The binder, a nanobody, covers a surface of an Archaeoglobaceae polymerase nucleotidyl transferase domain-containing protein that spans helices, strands and loops and mixes hydrophobic with acidic side chains. All structures and binding effects described here come from computational prediction, not laboratory experiment.

Target sequence: MRVEAERVVEELSRKLKEEFESRIDLVILFGSYARDEMNEESDMDVLVVGDVTLSEVIDVTYPLSLKYGIYISPIVMSREHFEMLRAEETGFIKNVLSEGVTVYARV

Starting binder sequence: QVQLVESGGGLVQAGGSLRLSCGASGTPLEPISTGWYRQASGKQRELVASIYDGDIKVYADSVKGRFTISRDNAKNTVYLQMNSLKPEDTAVYYCKARYLNDDGARSYWGQGTQVTVSS

Residues are numbered sequentially along each chain, not by an antibody scheme. Each candidate is built from and compared with the template, the best design so far, which is initially the starting binder.

## Candidate 1: Y52L and L100R

With Y52L and L100R, predicted binding deteriorates. In the template, CDR2 residue Y52 lies against target L54 and I58 and hydrogen-bonds to target Y71, while CDR3 residue L100 contacts target I75 and F92. The candidate has no reliable pose. Losing the aromatic ring or placing a charge among hydrophobic groups could each be responsible.

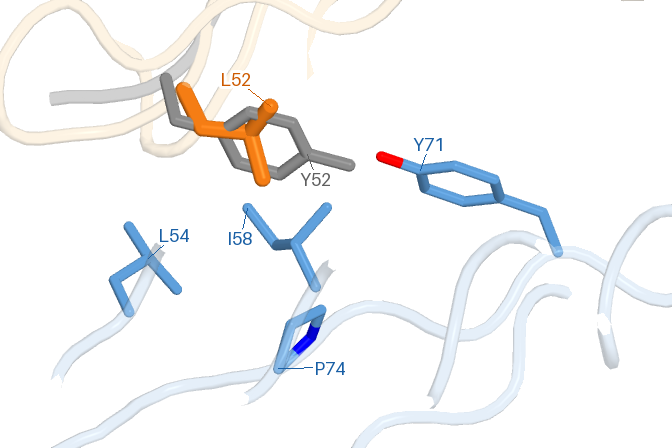
Y52L laid onto the template pose near target L54, I58, Y71 and P74, with the old side chain gray, the new one orange and target residues blue. In every panel, a dashed line is a polar contact in that particular model; the text counts only contacts that most of the models share.

## Candidate 2: I56W and V58W

Introducing I56W and V58W leaves predicted affinity about unchanged. In CDR2, I56 originally contacts target L54 and S55, and V58 contacts target Y62. The pose now differs, with W56 on target M77, H81 and L85, and W58 on target L54. The bulky rings apparently find an alternative fit without advantage, and the template stays.

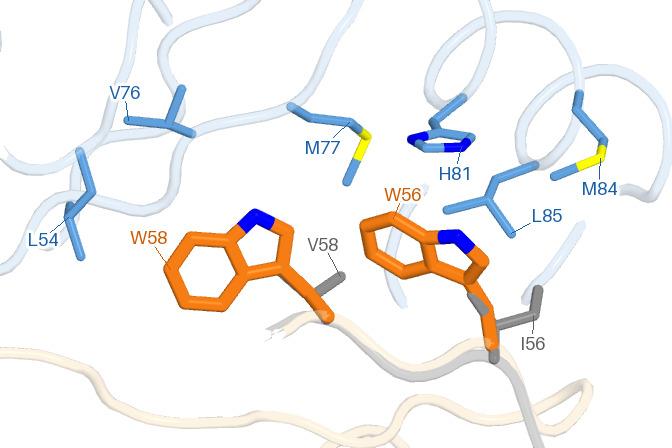
I56W and V58W, with the old binder laid onto the new pose, near target L54, M77, H81 and L85.

## Candidate 3: Y52F and A105L

Once Y52F and A105L are made, the binder is expected to grip about as tightly as the template. F52 retains contact with target L54 and I58 but lacks the hydroxyl that bonded to target Y71. In CDR3, L105 rests on target F30 and I75, where alanine only grazed target F30 and D45. Gains and losses may cancel, and neither substitution is kept.

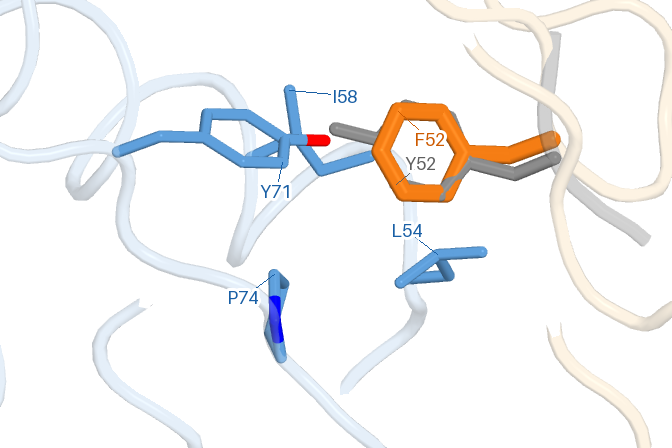
Y52F beside target L54, I58, Y71 and P74.

## Candidate 4: R98D

The computed effect of R98D is unfavorable. CDR3 residue R98 forms salt bridges with target D43 and D45 and a hydrogen bond to target S73. Aspartate leaves the pose uncertain, probably because it turns attraction to this acidic patch into repulsion.

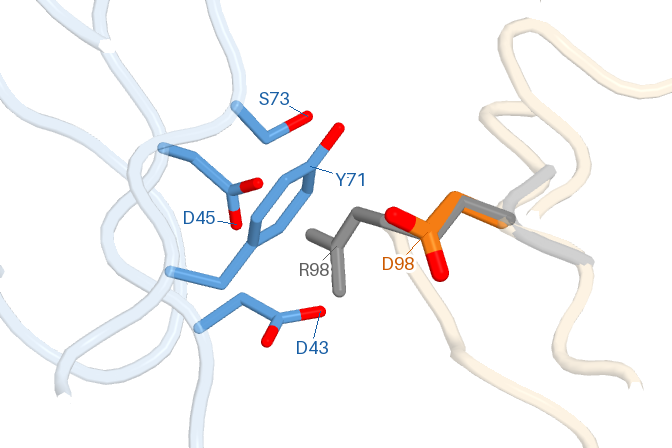
R98D laid onto the template pose near target D43, D45 and S73.

## Candidate 5: L100P and N101S

For L100P with N101S, modelled binding weakens. Binder L100 sits on target I75 and F92, whereas N101 scarcely reaches F92. No dependable pose emerges. Proline may shorten the hydrophobic contact and constrain CDR3, although its effect is not separable from that of serine.

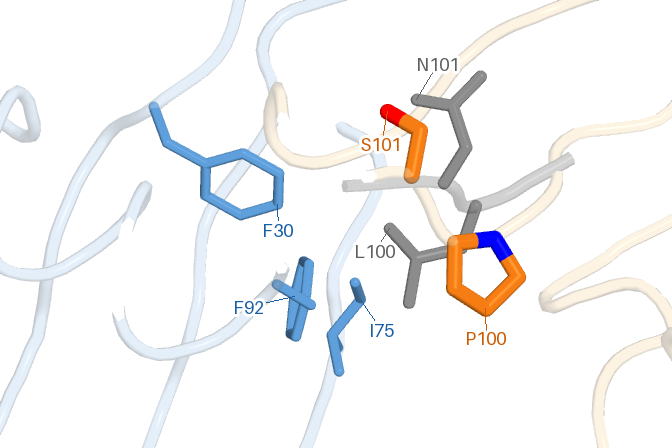
L100P and N101S near target F30, I75 and F92.

## Candidate 6: S33R and D103L

Introducing S33R and D103L lowers predicted affinity. CDR1 residue S33 lightly touches target Y71, and CDR3 residue D103 has a backbone hydrogen bond with target R35. The candidate cannot be placed with confidence. Arginine may crowd the interface, or leucine may suit a polar position poorly.

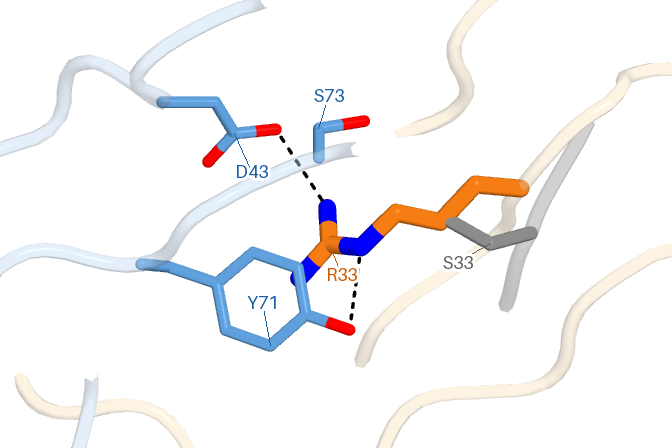
S33R near target D43, Y71 and S73.

## Candidate 7: D102G

With D102G, the binder is expected to hold the target more loosely. CDR3 residue D102 lies against target G91 and shares a backbone hydrogen bond with target N95. Glycine gives no settled pose, suggesting that the aspartate side chain helps hold the loop against this helix.

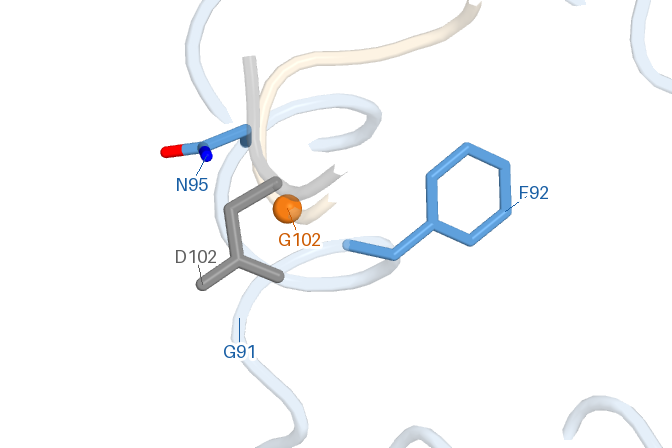
D102G beside target G91, F92 and N95.

## Candidate 8: K96Y

K96Y has an adverse effect on predicted binding. CDR3 residue K96 forms a salt bridge with target D43, which neutral, bulky tyrosine cannot reproduce. The pose becomes uncertain, consistent with a need for positive charge here.

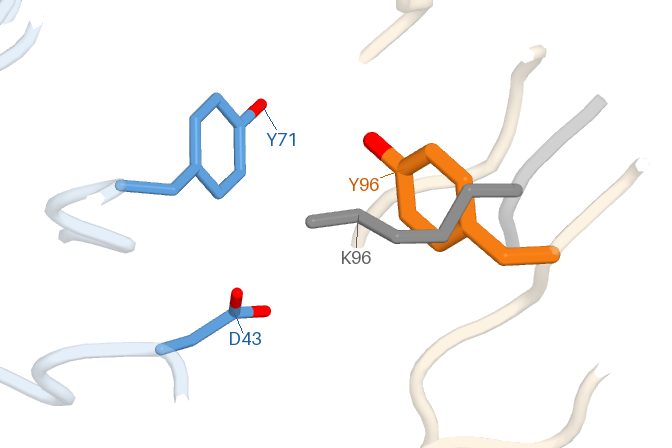
K96Y near target D43 and Y71.

## Candidate 9: I32L and R106E

With I32L and R106E, predicted binding improves. In CDR1, I32 brushes target S73 and I75, and L32 brushes only I75. CDR3 position 106 has no persistent target contact as either residue. The contacts do not explain the gain, and both substitutions enter the template.

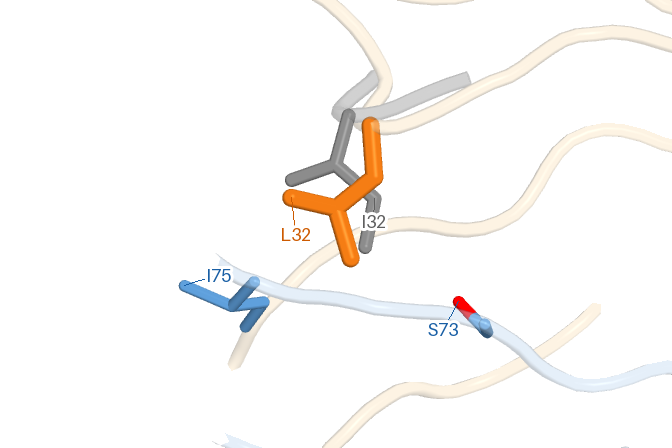
I32L beside target S73 and I75.

## Candidate 10: R98Y and D102F

Introducing R98Y and D102F reduces computed affinity. Tyrosine cannot maintain the salt bridges from binder R98 to target D43 and D45, and phenylalanine adds bulk where binder D102 meets target G91 and N95. Either could account for the lack of a reliable pose.

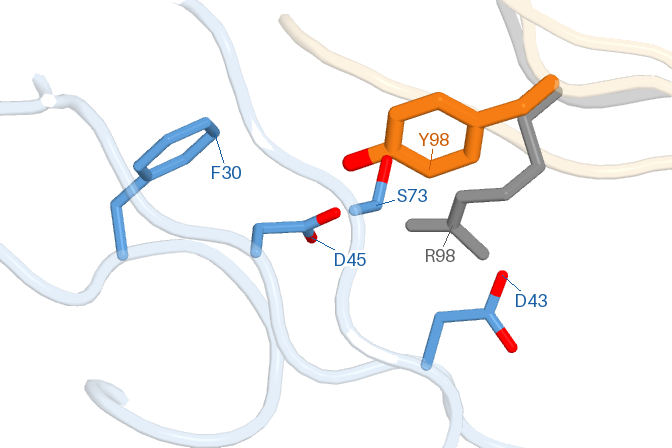
R98Y laid onto the template pose near target F30, D43, D45 and S73.

## Candidate 11: I56S and K96N

Once I56S and K96N are made, the predicted grip is far looser. Binder I56 covers target L54, S55 and I58, and binder K96 pairs with target D43. The pose is unresolved, plausibly because hydrophobic surface and positive charge are removed together.

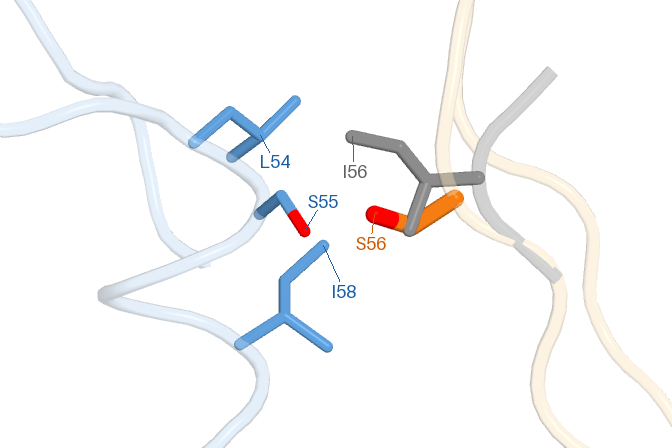
I56S laid onto the template pose near target L54, S55 and I58.

## Candidate 12: D102H

The modelled effect of D102H is unfavorable. Histidine replaces the binder aspartate beside target G91 and N95, and no trustworthy pose results. Since both glycine and histidine fare worse, the particular shape or charge of aspartate probably matters.

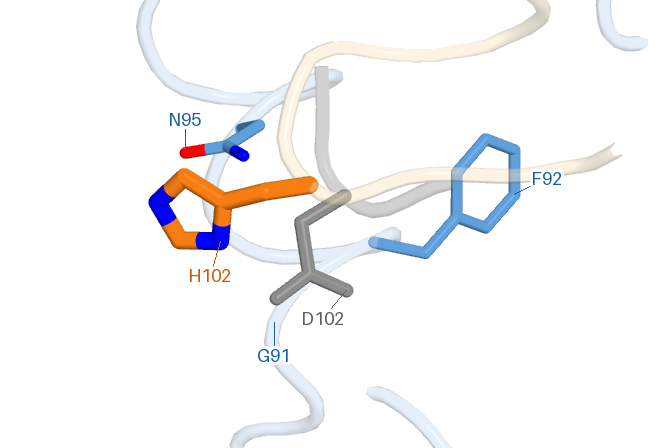
D102H beside target G91, F92 and N95.

## Candidate 13: I56T

With I56T, predicted binding deteriorates sharply, and the binder's placement becomes uncertain. Threonine keeps the branching of isoleucine but is shorter and carries a hydroxyl. Contact with target L54, S55 and I58 therefore appears to require a larger, nonpolar side chain.

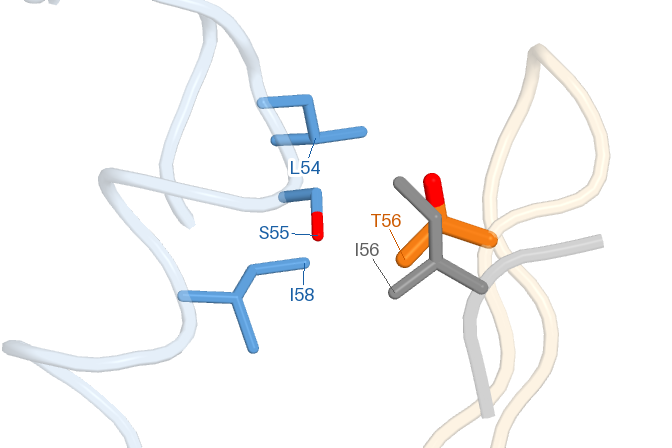
I56T beside target L54, S55 and I58.

## Candidate 14: D53Q

Introducing D53Q raises predicted affinity. CDR2 position 53 only skims target L54 before and after, and binder D103 loses its backbone hydrogen bond with target R35. Removing a charge near a hydrophobic surface may help, but the contacts offer no clear explanation. Q53 is carried forward.

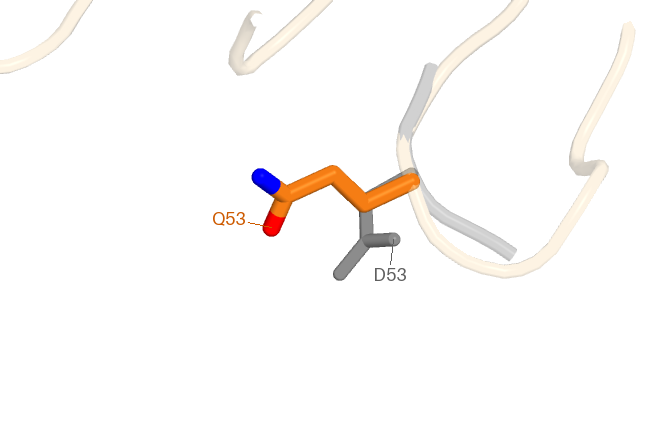
D53Q, with no target residue close enough to be drawn.

## Candidate 15: N101F and A105P

With N101F and A105P, the binder is expected to grip more tightly. Binder P105 rests on target F30 and F92, where alanine made only glancing contact with F30 and D45. Binder F101, like asparagine, hardly reaches F92. The backbone hydrogen bond with target N95 shifts from binder D102 to D103, and binder L100 loses contact with target I75. Proline may stiffen CDR3 while meeting the aromatic rings, but its contribution is not isolated. Both substitutions are kept.

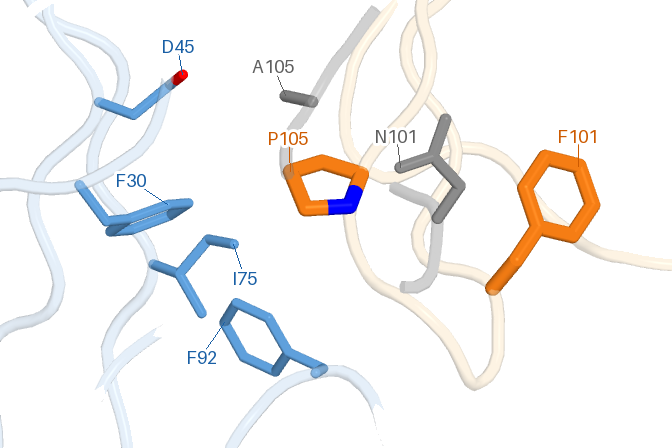
A105P and N101F near target F30, D45, I75 and F92.

## Candidate 16: R98N and D102Q

The predicted effect of R98N with D102Q is strongly unfavorable. In the template, binder R98 pairs with target D43 and D45, and the backbone of binder D102 hydrogen-bonds to that of target G91 and F92. The candidate has no dependable pose. Neutral amides apparently replace one or both charged side chains poorly.

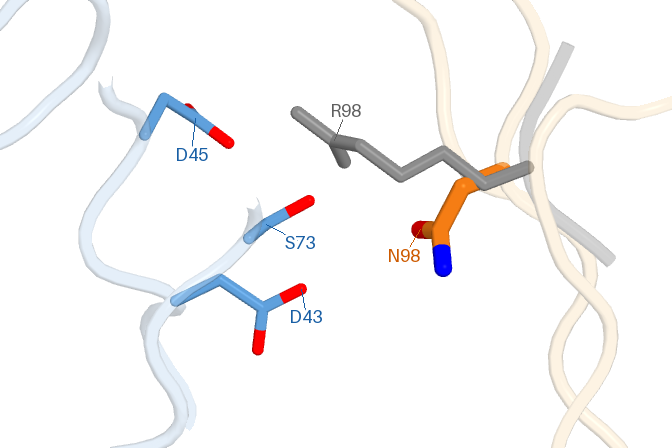
R98N near target D43, D45 and S73.

## Candidate 17: Y52R and I56L

For Y52R with I56L, modelled binding worsens greatly. Binder Y52 contacts target L54 and I58, and binder I56 contacts target L54 and S55. The pose is left in doubt. A charge on this hydrophobic patch is a plausible cause, although leucine's different branching may contribute.

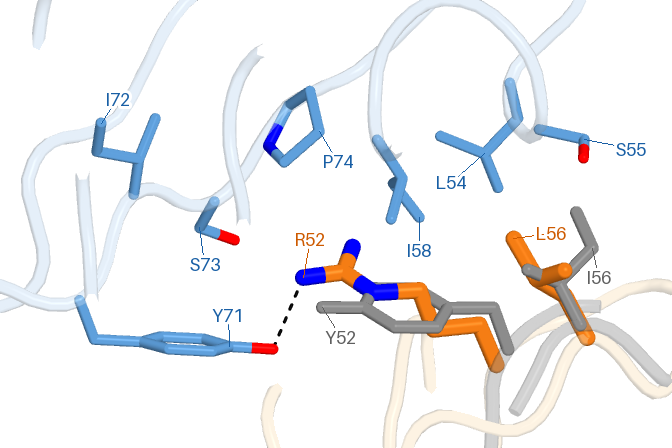
Y52R and I56L near target L54, S55, I58 and Y71.

## Candidate 18: V58A

Introducing V58A greatly increases predicted affinity. Like valine, binder A58 contacts target Y62, and it gains a backbone hydrogen bond with that residue as binder Y59 loses its own. Binder S33 now hydrogen-bonds to target Y71, while framework residue R45 forms a salt bridge with target E41 and framework L47 reaches target L66. The smaller side chain probably lets this face of the binder settle closer. A58 is retained.

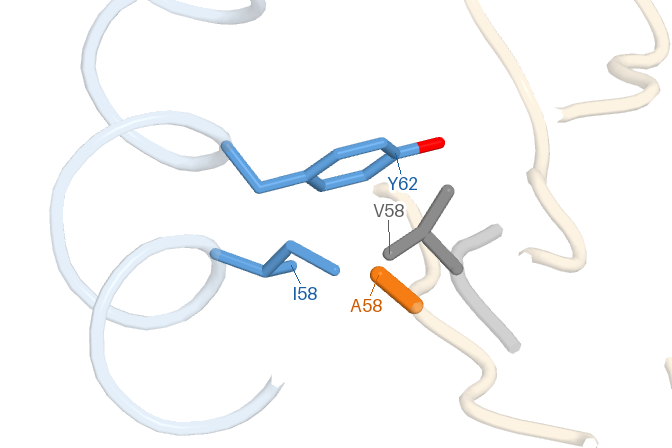
V58A beside target I58 and Y62.

## Final design and target preferences

Candidate 18 is the best design overall, carrying I32L, D53Q, V58A, N101F, A105P and R106E. Its interface is modelled with confidence, and its predicted binding is far better than that of the starting binder.

Final binder sequence: QVQLVESGGGLVQAGGSLRLSCGASGTPLEPLSTGWYRQASGKQRELVASIYQGDIKAYADSVKGRFTISRDNAKNTVYLQMNSLKPEDTAVYYCKARYLFDDGPESYWGQGTQVTVSS

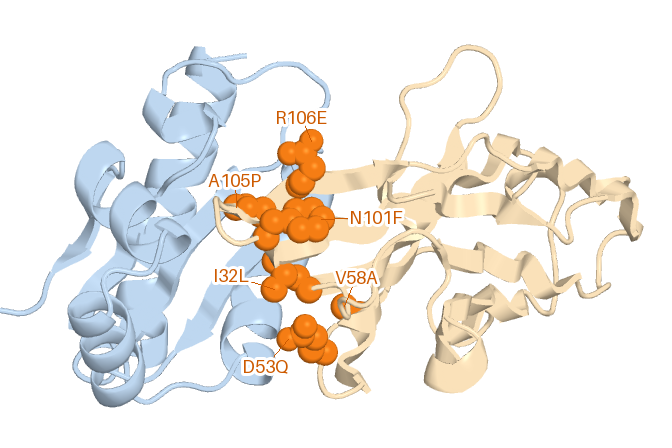
The final complex, with the target pale blue, the binder pale orange and side chains that differ from the start as orange spheres.

The predictions favor positive charge at binder positions 96 and 98, facing target D43 and, for R98, D45. Against target L54, S55 and I58, they favor isoleucine at binder position 56 and, less certainly, an aromatic ring at 52. Beside target Y62, they favor small alanine at binder position 58, with framework L47 and CDR2 S50 sharing that contact. Around target F30, I75 and F92, they favor nonpolar binder residues such as L100 and P105, although neither is tested alone. Next to the target helix bearing G91 and N95, they favor aspartate at binder position 102.

The predictions argue against neutralizing or reversing the charges at binder positions 96 and 98, placing small polar residues at 56, or replacing D102. Paired substitutions also suggest avoiding arginine at 52 and 100, and show no benefit from tryptophans at 56 and 58.